A binder for this site on the transcriptional regulator SarZ faces a mixed, largely helical surface. The carboxylates of glutamate and aspartate lie among amides and nonpolar side chains, so covering the nonpolar parts risks burying charges without partners.

Target sequence: MKDQLQISQQVCFPVYVFAKEIISHYRPLLEELKLTYPQYLVMMVLWEYETQTVNQLGEKLKLDSGTLTPLLKRMEQKDFVSRVRSKVDERSVNISLTEKGKALKNKAACIPNQLMESMEVSTEDLLVLKNIITKILNK

Starting antibody Fv: VH: EVQLVESGGGLVQPGGSLRLSCAASGLTVSNYFMRWVRQAPGKGLEWVSLITPSGRTYYADSVKGRFIISRHNSKNILYLQMNSLRAEDTAVYFCARNDYPVPLDVWGQGTAVTVSA VL: DIQLTQSPSFLSASVGDRVTITCRASQGNIYGLAWYQQKPGRAPKLLIYALSYLQSGVPSRFSGSGSGTVFTLTISSLQPEDFATYYCQQRDKHRLTFGQGTKLEIK

Co-folded model of the target and the binder:
Amino acid sequence: MKDQLQISQQVCFPVYVFAKEIISHYRPLLEELKLTYPQYLVMMVLWEYETQTVNQLGEKLKLDSGTLTPLLKRMEQKDFVSRVRSKVDERSVNISLTEKGKALKNKAACIPNQLMESMEVSTEDLLVLKNIITKILNK
Amino acid sequence: EVQLVESGGGLVQPGGSLRLSCAASGLTVSNYFMRWVRQAPGKGLEWVSLITPSGRTYYADSVKGRFIISRHNSKNILYLQMNSLRAEDTAVYFCARNDYPVPLDVWGQGTAVTVSA
Amino acid sequence: DIQLTQSPSFLSASVGDRVTITCRASQGNIYGLAWYQQKPGRAPKLLIYALSYLQSGVPSRFSGSGSGTVFTLTISSLQPEDFATYYCQQRDKHRLTFGQGTKLEIK
Repeated sequence: MKDQLQISQQVCFPVYVFAKEIISHYRPLLEELKLTYPQYLVMMVLWEYETQTVNQLGEKLKLDSGTLTPLLKRMEQKDFVSRVRSKVDERSVNISLTEKGKALKNKAACIPNQLMESMEVSTEDLLVLKNIITKILNK
Repeated sequence: EVQLVESGGGLVQPGGSLRLSCAASGLTVSNYFMRWVRQAPGKGLEWVSLITPSGRTYYADSVKGRFIISRHNSKNILYLQMNSLRAEDTAVYFCARNDYPVPLDVWGQGTAVTVSA
Repeated sequence: DIQLTQSPSFLSASVGDRVTITCRASQGNIYGLAWYQQKPGRAPKLLIYALSYLQSGVPSRFSGSGSGTVFTLTISSLQPEDFATYYCQQRDKHRLTFGQGTKLEIK
């Protein structure tokens, strides 16, 4: 019987290492756009949906408001987003793109394929992995 | 509306050279992995070359050292410079987009190259 | 080098038939196999990628499956417009390898 406490036998440790490696490959690509990885995730949601509340961003990105609020303040300081309190629900803050934030999408268009190139991994394997992880996370 | 159009094919003698062009519209060439694939008359598909988003280039063994893939980003054109052509290079040449994880999802119509004495 | 061998090389079938084309890889554990359809005088058209993902705009009668070294393309109910040559394709890092093709004739 194999020792289940050996690092070489772990499923979770390779996943943890891989997640860190993905972020490290993003860093040089995103520095050219003045974005951190969490900021890039926010931008992707806003490029797709245009306007979101902090809660909607949190639901999509699996981040709480305590993490998102300081992140969004920094993005507002960079003029990528605007934060406007909702007139309908004053407890809600609407996040939308500035013109600078909208224009940044064009500069980001090369990042997905550049990331895949930098990682030098099978994109087909990553698609299978995505399907498996998505099933696990959406059970 | 996404389109790739090849040109520059023709008849050439062995040892000669040709430059193929692939004009892109509705997509930016430098955002993708771009490939050349060829098909000899009555034969199957053969991968020829790749240029990556960062500009790195790769070649099939059969053409390495003779063919050069390149691109002109502002004109949005992919090129294949073919040197020291041989009879076995006779084929229709296609350019294609490889948008990971989707492989060759956009193809041009092809341009024919004939290498004959 | 990885080699892909398709079987059969030639297939004749009737409209409405279920057709299966097999692609065998010389080395195992391929996850990224794709299938293309090519009609005479035309560029290839992507049908299936990553083993079983159906490309947008491709009819649902096309499906892909497989594991290890053996992969299949299935057409559940053959239509007259499915007359074509079919190619499997695998990627190994930067290199693409295509099967030799399967020519499908409809009678």

H: and L: mark heavy- and light-chain residues, numbered sequentially along each chain; residues without a prefix belong to the target. All structures and binding effects are computed, and none has been tested by experiment. Each mutant is built on, and compared with, the best design so far, called the incumbent.

With H:D99Y, H:P101R and L:R91K, predicted binding comes out far weaker than for the starting design. Originally, in the third loop of each chain, H:Asp99 hydrogen-bonds to Asn113, H:Pro101 rests against Thr123 and Leu127, and L:Arg91 forms a salt bridge with Glu124. The mutant cannot be placed reliably, so the cause is unresolved.

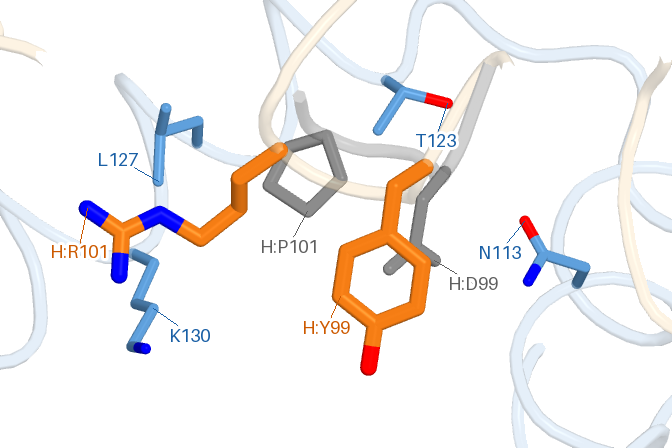
H:P101R and H:D99Y, overlaid on the earlier pose near Asn113, Thr123 and Leu127, with old side chains gray, new ones orange and target residues blue. Only one of the repeated predictions is pictured each time, with dashes for its possible hydrogen bonds; the text goes by what most predictions agree on, which may be fewer bonds.

Given H:P101L and L:Y31R, the binder is predicted to bind better. H:Leu101 keeps the contacts with Thr123 and Leu127. In CDR-L1, arginine trades the tyrosine's contacts with Asp125 and Val128 for a salt bridge to Asp125 and contact with Ser122, a plausible fit to this acidic patch. H:Tyr100 also gains a backbone hydrogen bond to Thr123. Both mutations are carried forward.

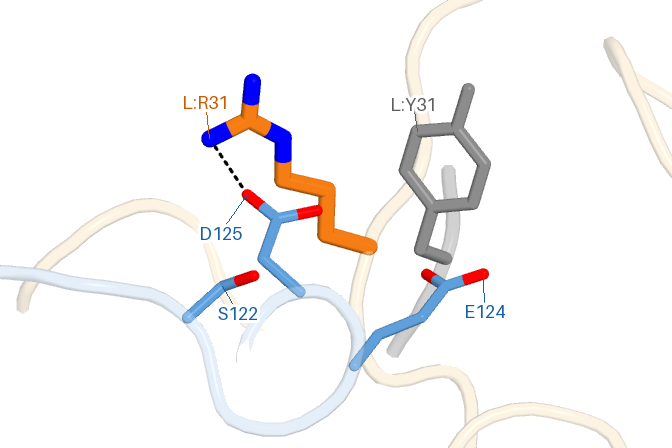
L:Y31R near Ser122, Glu124 and Asp125, with the old binder overlaid on the new pose.

Provided L:G32I and L:Y53F are present, the binder's hold is expected to loosen. Isoleucine touches Glu124 and Val128 but lacks the glycine's backbone hydrogen bond to Glu124. In CDR-L2, phenylalanine still touches Asn131 but loses both the hydrogen bond to it and contact with Leu127. Either lost bond could matter.

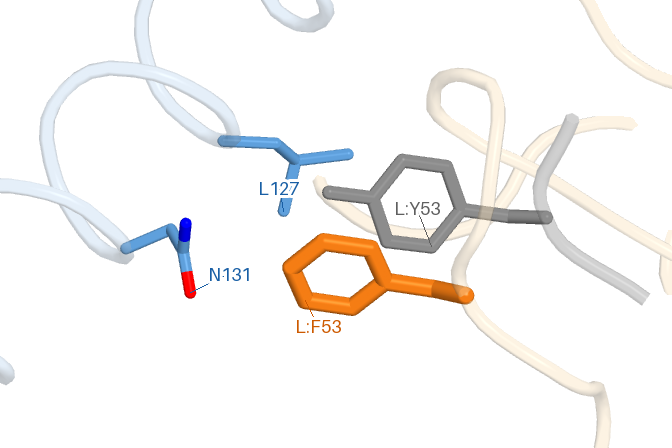
L:Y53F beside Leu127 and Asn131.

With H:F33A, H:P53V and H:Y100F, the modelled hold loosens sharply. In the incumbent, all three residues touch Asn113, with H:Phe33 also covering Glu117 and H:Tyr100 reaching Pro112 and Met116. Disturbing this cluster may remove too much support, but no dependable pose emerges to confirm that.

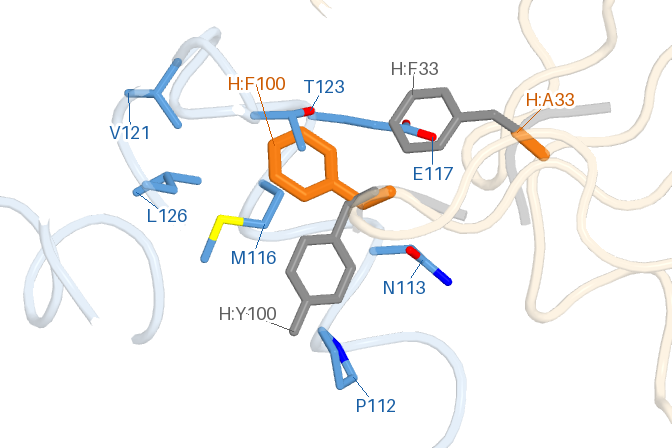
H:Y100F and H:F33A with target residues including Pro112, Asn113, Met116 and Glu117.

The H:S54T, L:L33F mutant is expected to bind about as strongly as the incumbent. In CDR-H2, threonine preserves the serine's hydrogen bonds to Glu117 and adds contact with Gln114. L:Phe33 makes a backbone hydrogen bond to Glu124, where leucine had no stable contact. These additions bring no clear gain, and neither mutation is kept.

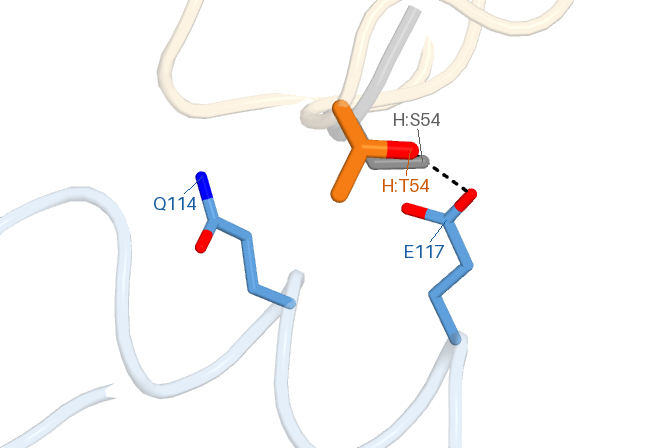
H:S54T beside Gln114 and Glu117.

With H:F33Y, H:L101D and L:G32P, computed binding comes out far weaker. The mutant's placement is uncertain, leaving only chemical inference. Tyrosine adds a hydroxyl near Asn113 and Glu117, aspartate brings charge toward Leu127, and proline removes the backbone NH at a position that hydrogen-bonds to Glu124.

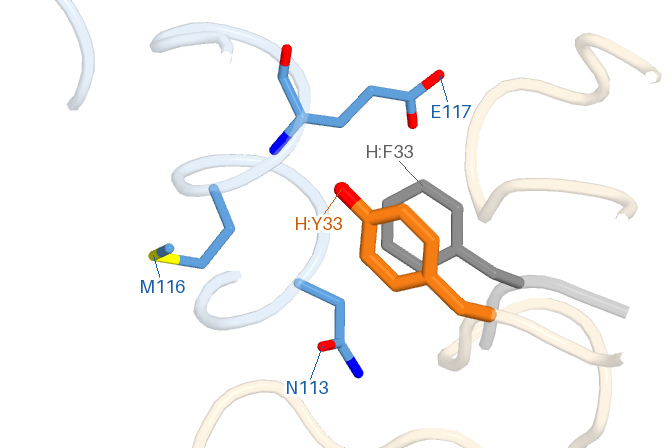
H:F33Y near Asn113, Met116 and Glu117.

Given H:L101R and L:G32S, the binder is predicted to bind much as before. Arginine only grazes Thr123 and Leu127, serine touches Glu124 without the glycine's backbone bond, and L:Tyr53 loses its bond to Asn131. The contacts do not explain why these losses are tolerated. The incumbent stays.

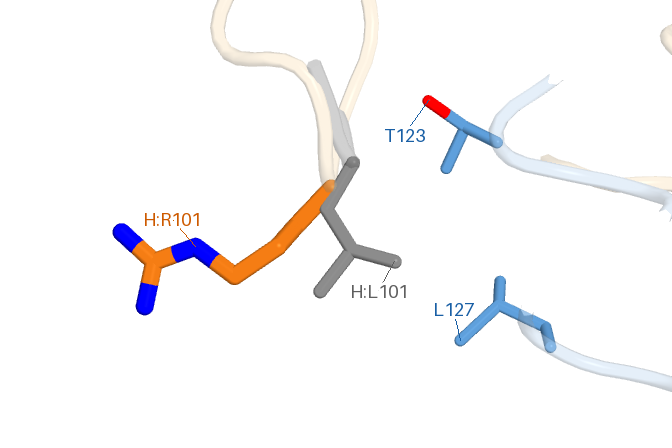
H:L101R beside Thr123 and Leu127.

Provided H:F33L and L:Y53A are present, the hold is predicted to loosen greatly. In CDR-H1, leucine retains contact with Asn113 but no longer covers Glu117, while alanine gives up both Leu127 and Asn131. Removing aromatic surface from both ends of the interface seems to outweigh a new contact between L:Arg31 and Glu124.

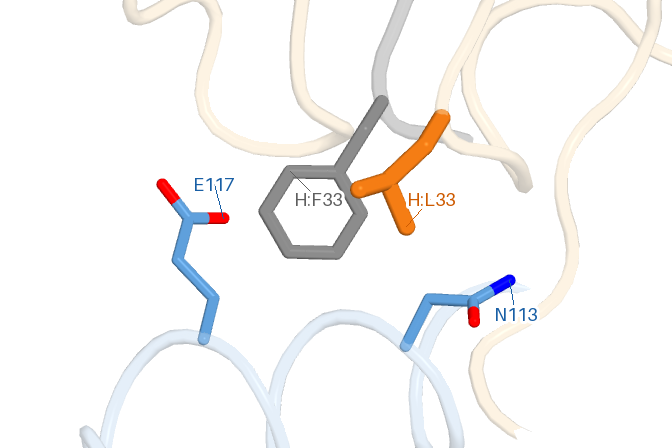
H:F33L beside Asn113 and Glu117.

With H:L101E and L:Y53A, the modelled hold loosens. Glutamate keeps contact with Leu127 but loses Thr123, and alanine again leaves Leu127 and Asn131. The smaller penalty than in the previous mutant, which shares L:Y53A, suggests that H:F33L costs more than H:L101E.

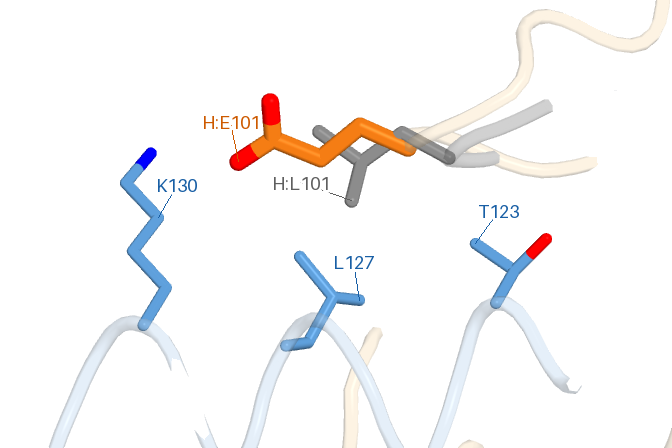
H:L101E near Thr123, Leu127 and Lys130.

The H:S54T, H:D99G mutant is predicted to bind more strongly. Threonine again adds Gln114 while bonding to Glu117. Glycine gives up the aspartate's hydrogen bond to Asn113, and H:Leu101 now reaches Met116, although H:Tyr100 loses its backbone bonds to Asn113 and Thr123 and L:Tyr53 its bond to Asn131. Because H:S54T gave no clear gain earlier, a more adaptable, less acidic CDR-H3 is a plausible cause, though H:D99G is not tested alone. Both mutations are retained.

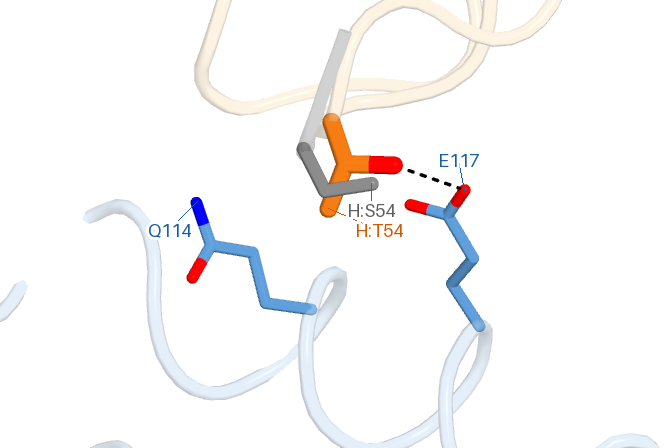
H:S54T with Gln114 and Glu117.

With H:T54F, L:G32D and L:L33F, predicted binding comes out stronger. H:Phe54 gives up the side-chain hydrogen bond to Glu117, keeps the backbone one and extends to nonpolar Leu29. Where glycine now only brushes Glu124, L:Asp32 bonds to Ser122, Thr123 and the backbone of Thr123 and Glu124. A carboxylate suits the exposed NH groups at a helix start, which may offset repulsion from Glu124. L:Phe33 adds a backbone bond to Glu124. All three mutations enter the incumbent.

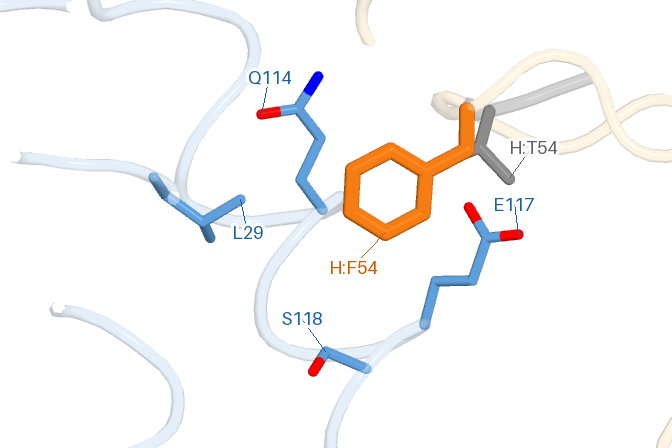
H:T54F with Leu29, Gln114, Glu117 and Ser118.

Given H:T52K and L:R91P, the binder is expected to bind far worse. Lysine touches Glu117 but loses the threonine's hydrogen bond and forms no salt bridge. H:Arg56 also loses its salt bridge to Glu117, and H:Phe54 leaves Leu29, suggesting that the longer side chain disrupts CDR-H2. L:Pro91 touches Glu124, replacing an arginine that by now has only marginal contacts.

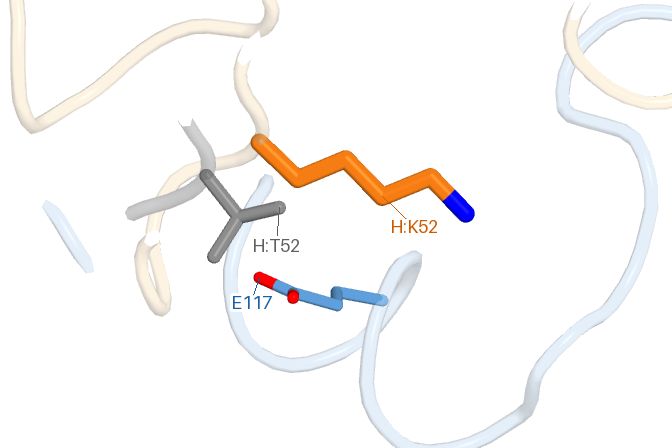
H:T52K beside Glu117.

Provided H:N31L, H:F33Y and L:R31Y are present, the hold is expected to loosen severely. The mutations remove an amide bonded to the Cys110 backbone, alter the ring covering Asn113, Met116 and Glu117, and remove the cation paired with Asp125. With no trustworthy model of the complex, their effects cannot be separated.

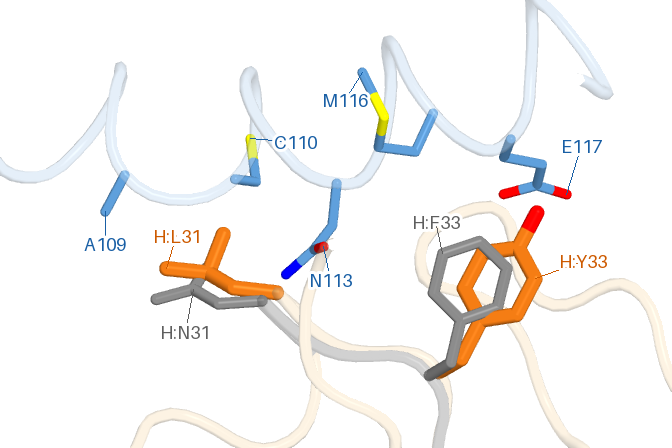
H:N31L and H:F33Y, overlaid on the earlier pose near Ala109, Cys110, Asn113, Met116 and Glu117.

With H:N31S and L:A50N, the computed hold loosens. The shorter serine keeps the backbone bond to Asn113 but loses contact with Ala109 and the hydrogen bond to the Cys110 backbone. L:Asn50 extends the alanine's Glu124 contact to Thr123 and Leu127, yet L:Asp32 loses its bond to Ser122 and L:Phe33 its bond to Glu124. The added contact apparently does not repay these losses.

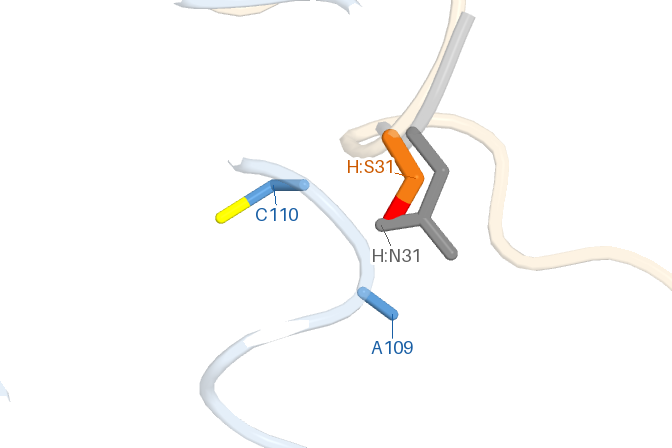
H:N31S beside Ala109 and Cys110.

The H:F54N, L:D32N mutant is predicted to bind much less strongly. H:Asn54 hydrogen-bonds to Gln114 and Glu117 but no longer reaches Leu29. L:Asn32 keeps a bond to Thr123 and loses those to Ser122 and the target backbone, so removing the like charge near Glu124 does not rescue the pair. This supports a role for the ring, the carboxylate or both.

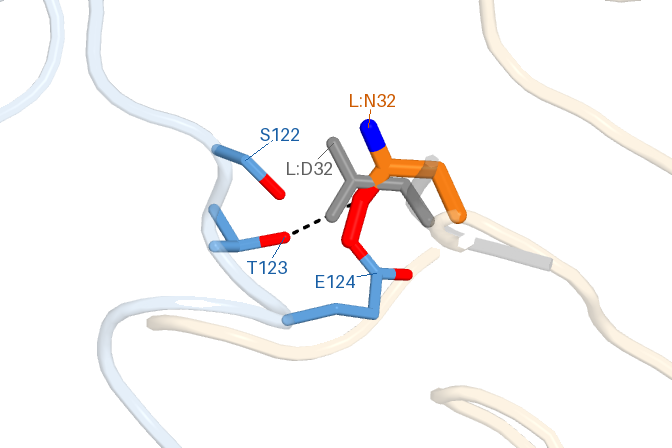
L:D32N beside Ser122, Thr123 and Glu124.

With H:P53L and L:Y49K, predicted binding comes out far weaker. In the incumbent, H:Pro53 sits against Asn113 and Gln114, and the framework residue L:Tyr49 against Leu127. An altered loop shape or a charge beside leucine could be responsible, but the mutant's pose is too uncertain to tell.

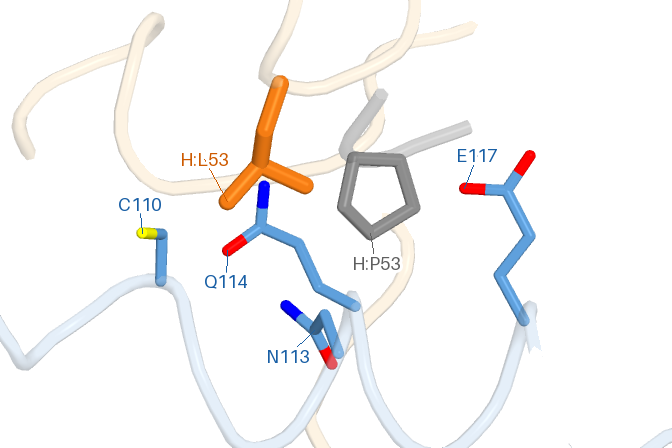
H:P53L near Cys110, Asn113, Gln114 and Glu117.

Given L:N29S and L:L51A, the binder is expected to bind no differently. Neither residue at light-chain position 29 engages the target steadily, and alanine removes only a glancing contact with Glu124. L:Asp32 loses a hydrogen bond to Thr123 and L:Phe33 its bond to Glu124, without evident cost. The incumbent is unchanged.

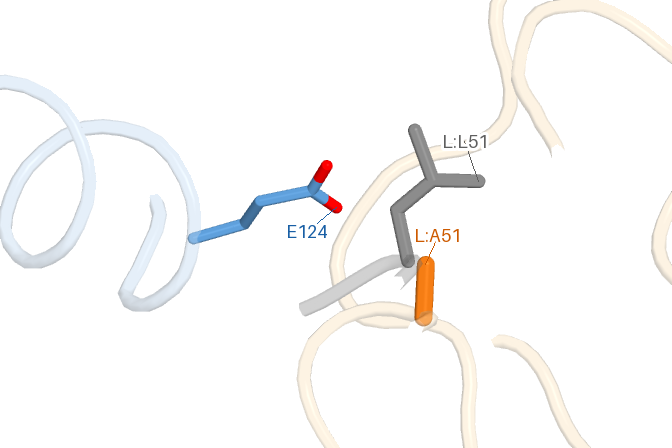
L:L51A near Glu124.

The best design overall therefore carries H:S54F, H:D99G, H:P101L, L:Y31R, L:G32D and L:L33F. Its interface is modelled with confidence, and it is predicted to bind far better than the start.

Final sequence: VH: EVQLVESGGGLVQPGGSLRLSCAASGLTVSNYFMRWVRQAPGKGLEWVSLITPFGRTYYADSVKGRFIISRHNSKNILYLQMNSLRAEDTAVYFCARNGYLVPLDVWGQGTAVTVSA VL: DIQLTQSPSFLSASVGDRVTITCRASQGNIRDFAWYQQKPGRAPKLLIYALSYLQSGVPSRFSGSGSGTVFTLTISSLQPEDFATYYCQQRDKHRLTFGQGTKLEIK

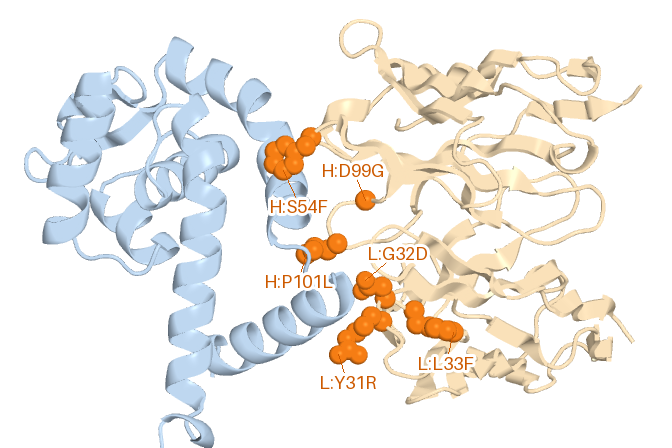
The final complex, with the target pale blue, the binder pale orange and side chains that differ from the start shown as orange spheres.

The predictions favor a binder that spans two patches, although the mutations come in groups and individual preferences remain inferences. Around Cys110 to Glu117, they favor an amide at H:31, phenylalanine at H:33, a small hydroxyl at H:52 and proline at H:53. An aromatic ring at H:54 reaches Leu29, and H:Arg56 pairs with Glu117. In CDR-H3, they favor glycine at H:99 and leucine at H:101, which links Met116 to Thr123 and Leu127, though arginine appears tolerated there.

Around Ser122 to Asn131, they favor a cation at L:31 for Asp125, a carboxylate at L:32 for the helix start, and tyrosines at L:49 and L:53 against Leu127. Changes best avoided include replacing H:Phe33 or L:Tyr53, placing an acid at H:101 and lengthening H:52 to lysine. On this acidic surface, the models favor charges that meet a specific partner over positive charge in general.